# Fitting a nanobody to an Enterococcus SseB domain

This site on the SseB protein N-terminal domain-containing protein from Enterococcus poses a mixed chemical problem. A binder must cover a helical patch of tyrosine, methionine and leucine while accommodating nearby lysines and a polar loop. Every structure and binding effect described here is predicted by computation rather than measured.

Target sequence: MRARDLLTALTTTTQQEYQGIYLSRKETLVPFTTIAQDASGNLILFFEPNRPPLSIKELYTSLMLHKNLPLLYWDGEERQKVYGFREEDQQIIL

Starting nanobody: QVQLVESGGGLVQAGGSLRLSCAASGSISSDAIRGWYRQAPGKQRELVAAILDADRISYADSVKGRFTLSRDNAKNTVYLQMNSLKPEDTAVYYCNVIQKRWLWGQGTQVTVSS

Computed backbone of the complex, before any changes:
């Protein structure tokens, strides 16, 4: 999906105050910590277990600034497509 | 609690202009994202324009050069100036504030006739 597609999907979550965005990896939730573009022009989400999480506002800001870019995440080994998210305990989980 | 009240919608001929206003009642963080989304019947809600911080504004590609987003901090109000309106701009326009959650106004109808 592109960054704007995630923005559109997030408009349907107006009922909760979210505490953060996470990746489920090996039964562990890993916080969103960095967002960057790669050399091919993809917008990449990074998740790191021992770093402070980036705010959810910073995610929205980056998605709005780069709304037309393809959106991927780094799973620790390779780039993966973002297909959507689920909600659990005021957390957004990719 | 923050409440958002839209005004300025209506019926206008193609090529015309409208100015939408969104007044907020209550405290909004200075770093909140403020802007406008729109939704036409049978379509998904889409970003029109948003103020991301003091210096950066994001516009949908379809409105760049025609729409201008601005704010008046003294009145706690955000404005969307819409020029050179087209029938495809017809939608309900929703004021939006993003902090930790998404806050929405009630929506204001904009109808652009040929």
């Amino acid at each position: 999906m592109r960054a704007r597609d995630l923005l559109t999907a997030l408009t349907t979550t107006t009922q909760q105050e979210y505490q953060g965005i996470y990746l489920s990896r090996k039964e562990t939730l890993v916080p969103f910590t960095t967002i960057a573009q790669d050399a091919s022009g993809n917008l990449i989400l990074f998740f790191e277990p021992n770093r402070p999480p980036l705010s959810i506002k910073e995610l929205y800001t980056s998605l709005m600034l780069h709304k037309n870019l393809p959106l991927l995440y780094w799973d620790g080994e390779e780039r993966q497509k973002v297909y959507g998210f689920r909600e659990e305990d005021q957390q957004i989980i990719l | 609690q923050v409440q958002l009240v839209e005004s300025g919608g209506g019926l206008v001929q193609a090529g015309g202009s409208l100015r939408l206003s969104c007044a907020a009642s209550g405290s909004i963080s200075s770093d909140a994202i403020r802007g406008w989304y729109r939704q036409a019947p049978g379509k998904q809600r889409e970003l029109v324009a948003a103020i991301l911080d003091a210096d950066r504004i994001s516009y949908a590609d379809s409105v760049k050069g025609r729409f201008t987003l601005s704010r008046d901090n003294a009145k706690n109000t955000v404005y969307l100036q819409m020029n050179s309106l087209k029938p495809e701009d017809t939608a309900v326009y929703y004021c939006n504030v993003i902090q930790k959650r998404w806050l929405w106004g009630q929506g204001t109808q904009v109808t652009v006739s040929s």

Numbering runs sequentially along each chain, not by an antibody scheme. Each round makes two swaps in the template, the best design so far, and is judged against it.

## CDR2 on the helix, CDR3 by the loop

In round 1, L52Y with Q99E is predicted to impair binding severely. L52 in CDR2 rests against target T61, M64 and L65, while Q99 in CDR3 only grazes target K57. Tyrosine may fit the helix less well than leucine, but the variant has no reliable docking to inspect.

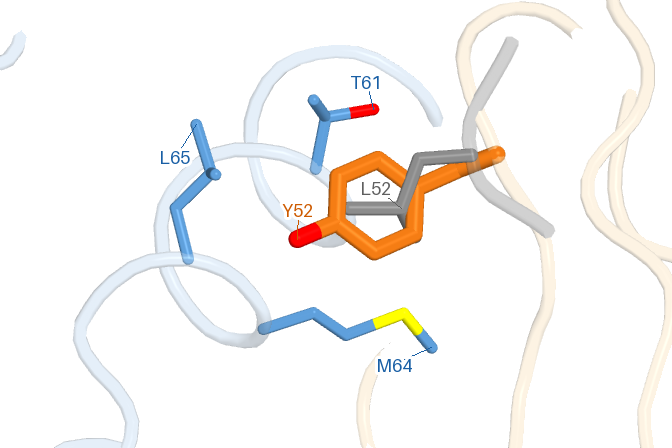
L52Y beside target T61, M64 and L65, with the old side chain gray, the new one orange and target residues blue. Dashes in these pictures mark polar contacts in a single prediction; the text goes by what most predictions agree on, which may be fewer bonds.

Round 2 combines K100R and W102F in CDR3, and predicted binding weakens. Arginine turns lysine's contact with target E17 into a salt bridge. Phenylalanine still meets target L10, T11 and Y60, but lacks the indole NH and loses the hydrogen bond to Y60. That loss may outweigh the new charge pair.

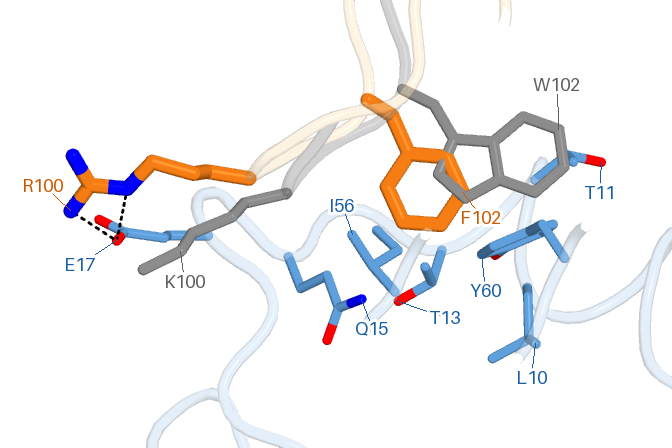
W102F and K100R among target residues including L10, T11, E17 and Y60.

The CDR2 swaps of round 3, R56W and Y59D, are predicted to impair binding. Tryptophan takes over arginine's contact with target L65, and position 59 keeps its backbone hydrogen bond to target K67. Farther off, binder I98 gains target I56, and binder W102 exchanges target L10 for T13 and Y18. These contacts do not explain the decline.

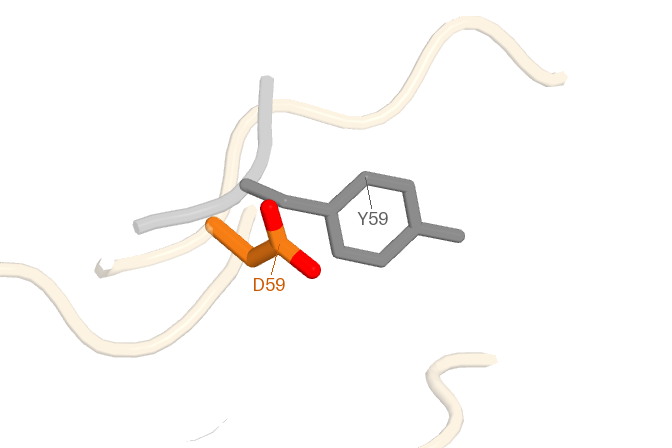
Y59D, with no target residue near enough to draw.

Round 4, K100G with R101L, leaves predicted binding essentially unchanged. Glycine only skims target E17 and Y18, leucine lies against target Q16 and E17 as arginine does, and binder D31 loses its packing against target K57. Positive charge at these CDR3 positions therefore looks dispensable, despite the nearby glutamate. The swaps are not kept.

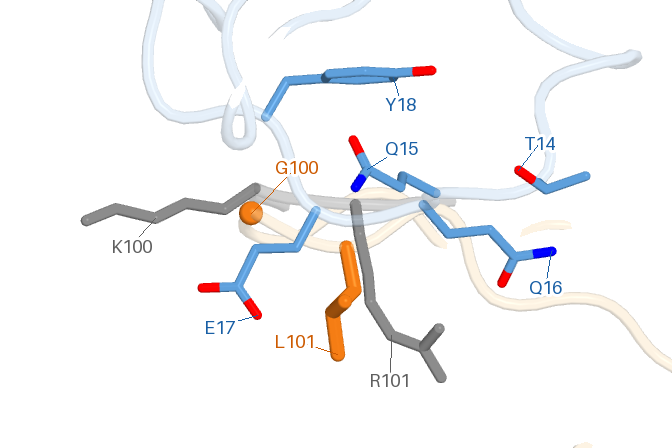
R101L and K100G along the target stretch from T14 to Y18.

With I98M and W102Y in round 5, predicted binding falls sharply. In the template, both CDR3 residues press on target Y60, and W102 also hydrogen-bonds to it. A flexible methionine and a smaller ring may enclose that tyrosine poorly, though the variant cannot be placed with confidence.

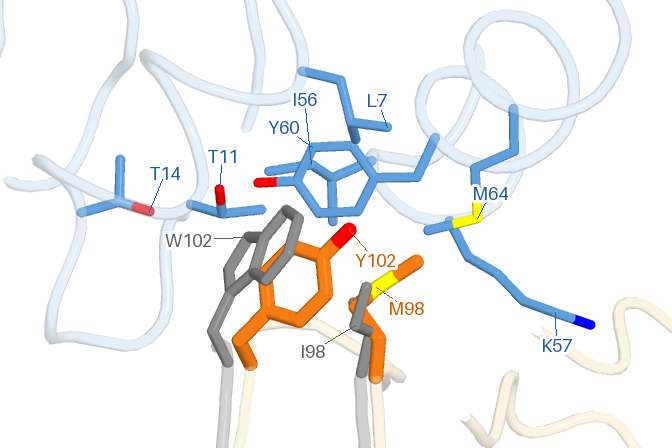
W102Y and I98M near target residues including T11, I56 and Y60.

## Around target M64

Round 6 pairs L52W with K100R and is predicted to impair binding greatly. No dependable complex shows what replaces leucine's fit against target T61, M64 and L65, or lysine's against target E17. Since R100 docks in round 2, position 52 is the likelier cause, although neither swap is tested alone.

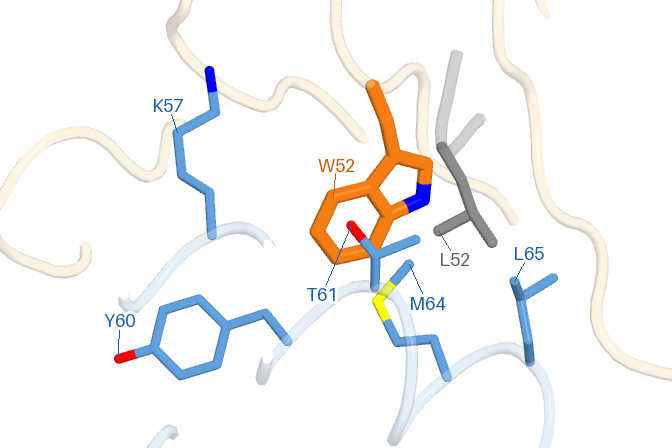
L52W facing target K57, Y60, T61, M64 and L65.

S58Q and Q99W, in round 7, lower predicted binding. S58 in CDR2 touches target M64 and hydrogen-bonds to its backbone; glutamine keeps the contact without the bond, perhaps leaving its amide poorly satisfied. W99 merely brushes target I56 and K57. Binder D61 also loses its hydrogen bond to target N68, and binder R101 leaves target Q16.

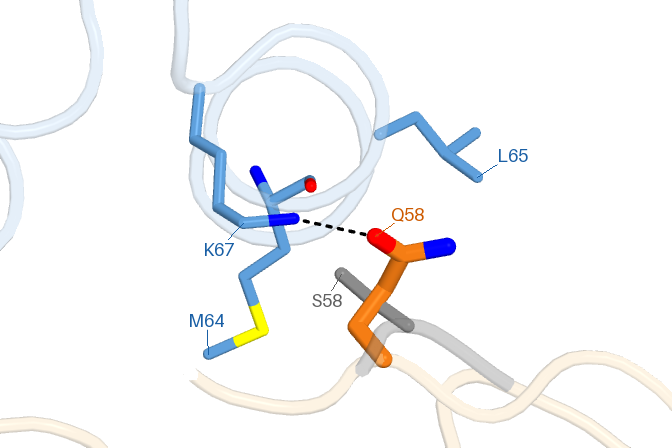
S58Q next to target M64, L65 and K67.

In round 8, L52P and R101Y bring a large predicted loss of binding. The original side chains meet the target helix around M64 and the target loop at Q16 and E17, respectively; their replacements have no trustworthy placement. Proline has less reach than leucine and could also distort CDR2.

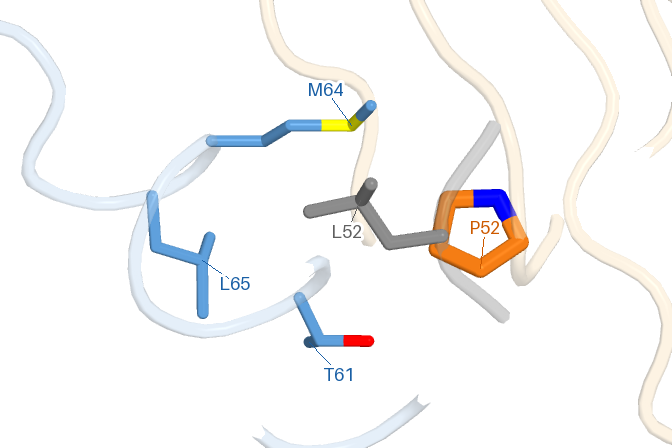
L52P laid onto the template's pose, beside target T61, M64 and L65.

Round 9 introduces I33V and Y59W, which are predicted to impair binding heavily. I33 in CDR1 spans target K57, Y60 and M64, whereas valine, one carbon smaller, reaches only M64. W59 retains the backbone bond to target K67. Binder I98 gains target I56, but the bond from binder D61 to target N68 disappears. Thinner coverage of the helix is a plausible cause.

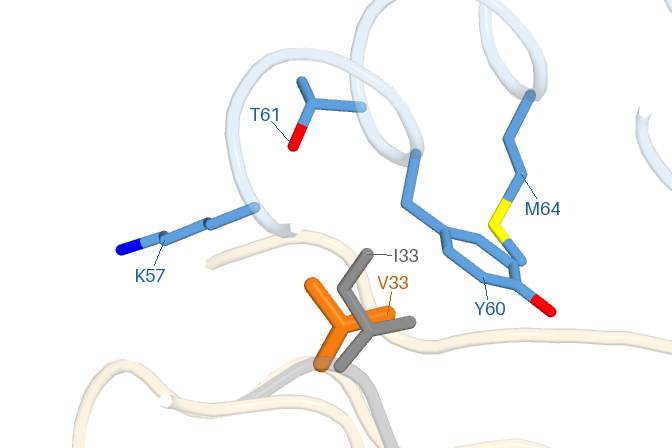
I33V opposite target K57, Y60, T61 and M64.

For L52F with S58E, round 10 predicts much weaker binding. Both template residues contact target M64, and the variant's docking is unresolved. A rigid ring may fit awkwardly there, and a carboxylate would be costly to bury against methionine.

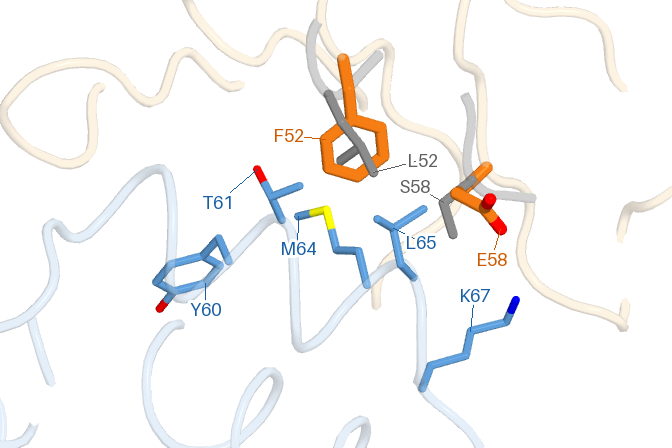
L52F and S58E by target Y60, T61, M64, L65 and K67.

L52M and R56W in round 11 are predicted to impair binding severely. L52 and R56 share target L65 in the template, but no credible arrangement emerges for the new pair. W56 does dock in round 3, hinting that position 52 needs leucine's shape as well as its hydrophobicity.

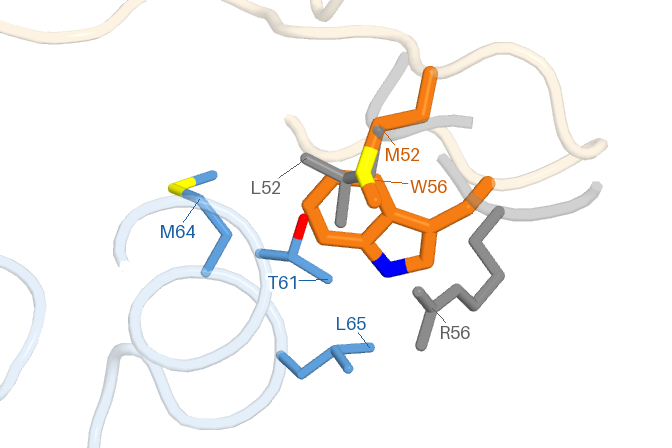
L52M and R56W alongside target T61, M64 and L65.

## The helix end and the polar loop

Round 12 makes S58I and R101K, and the pair is predicted to improve binding. Isoleucine gives up serine's hydrogen bond but stays against target M64, where a nonpolar side chain may be the better partner. Lysine preserves arginine's contacts with target Q16 and E17. Elsewhere, binder D61 gains a salt bridge to target K67, binder I98 reaches target I56, and binder W102 trades target L10 for T13. Both swaps enter the template.

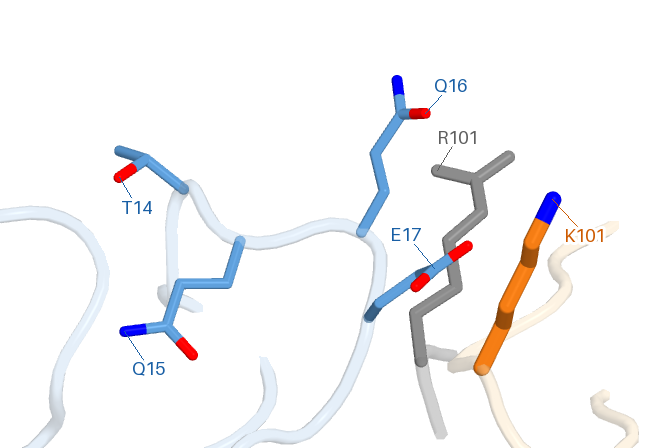
R101K beside target T14, Q15, Q16 and E17.

In round 13, I58M and W102Y sharply reduce predicted binding. The template's I58 sits on target M64, while its W102 nestles among target T13, Q15, E17, Y18, I56, Y60 and I92, hydrogen-bonding to Y60. The variant has no convincing bound position. Round 5 shares both W102Y and this result, suggesting that tyrosine cannot stand in for the indole.

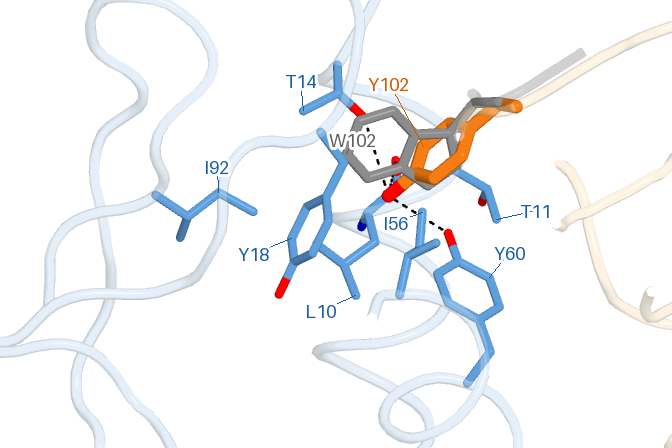
W102Y amid target residues including T11, Y18, I56 and Y60.

Round 14, I33E with Y59M, is predicted to impair binding drastically. Y59 has only a glancing contact with target K67 in this template, whereas I33 covers target K57, Y60 and M64. The new geometry is uncertain, but burying glutamate there probably costs more than the neighboring lysine could repay.

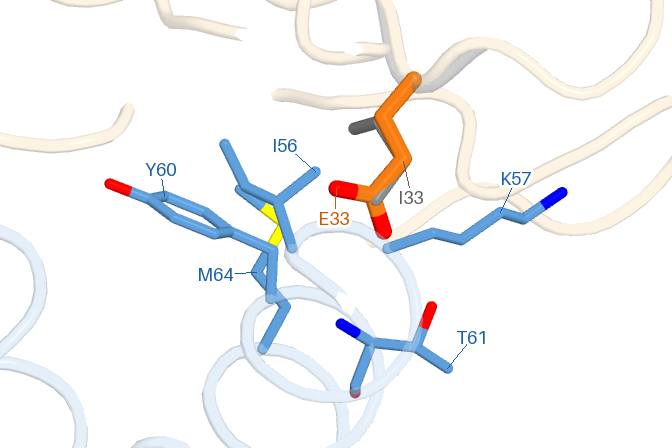
I33E laid onto the template's pose, with target I56, K57, Y60, T61 and M64.

## Across the helical face and out to the loop

L52W and I98W weaken predicted binding in round 15. Here W52 does dock, keeping leucine's partners and adding a hydrogen bond to target T61. W98 adds target K57 to isoleucine's contacts with target I56 and Y60, and other gains include a salt bridge from binder D53 to target K57. However, binder I33 loses target Y60, and framework R45 loses target T8 and T11. The larger rings may gain local contacts by unseating other parts of the nanobody.

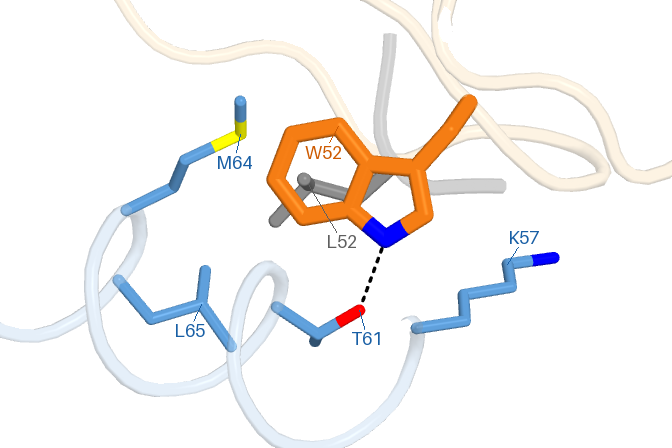
L52W against target K57, T61, M64 and L65.

Round 16 places A50P and R56P in CDR2, with a steep drop in predicted binding. A50 tucks against target M64, while R56 now scarcely reaches target T61 and L65. Prolines remove backbone NH groups and restrict conformation, so they may deform CDR2, though no reliable complex is available to confirm it.

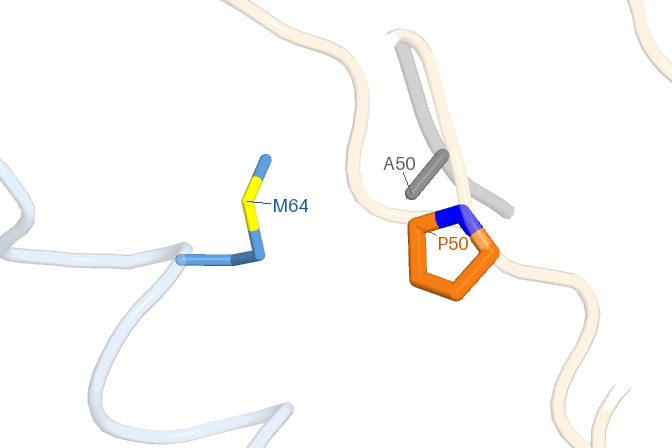
A50P next to target M64.

In round 17, I58V and K101T are predicted to improve binding. Although smaller than isoleucine, valine touches target L65 and K67 as well as M64. Threonine maintains lysine's contacts with target Q16 and E17, and binder L52 gains a backbone hydrogen bond to target K57. The shorter side chains may let the surfaces settle closer, but their contributions cannot be separated. Both swaps are kept.

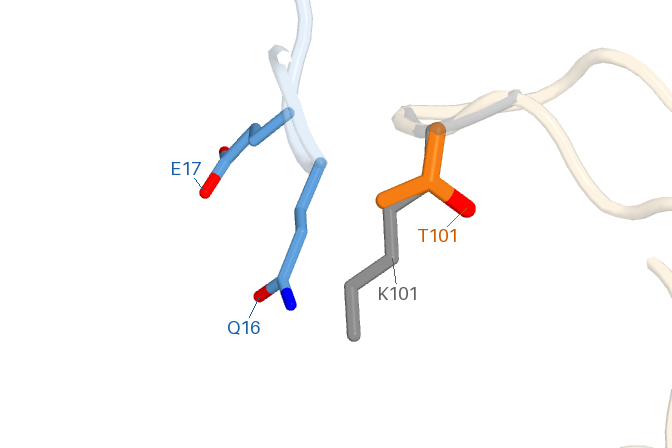
K101T beside target Q16 and E17.

## The whole interface

The best design is that of round 17, which differs from the start by S58V and R101T. It is predicted to bind far better than the starting nanobody, with moderate confidence in the modelled interface.

Final nanobody: QVQLVESGGGLVQAGGSLRLSCAASGSISSDAIRGWYRQAPGKQRELVAAILDADRIVYADSVKGRFTLSRDNAKNTVYLQMNSLKPEDTAVYYCNVIQKTWLWGQGTQVTVSS

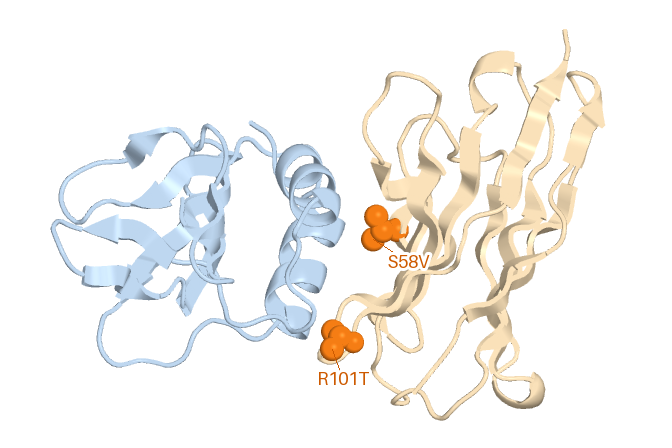
The final complex, with the target pale blue, the nanobody pale orange and side chains that differ from the start as orange spheres.

The predictions favor compact nonpolar side chains around target M64: binder I33, A50, L52 and V58, supported by framework L47. At position 58, the favored designs carry β-branched isoleucine or valine rather than glutamine, glutamate or methionine. Around target Y60, they retain binder I98 and W102, whose indole supplies both broad contact and a hydrogen bond.

At the edges, framework Y37, Q44, R45 and W104 cover the target's T8 and T11 patch, and binder D61 offers a carboxylate to target K67 and N68. Binder positions 100 and 101 appear permissive and need no positive charge.

Because every swap comes paired, the cautions are inferences. The predictions argue against replacing binder L52 or W102, shortening or charging binder I33, and putting proline into CDR2. They favor side chains that keep the whole face seated over bulkier ones that add contacts in one spot.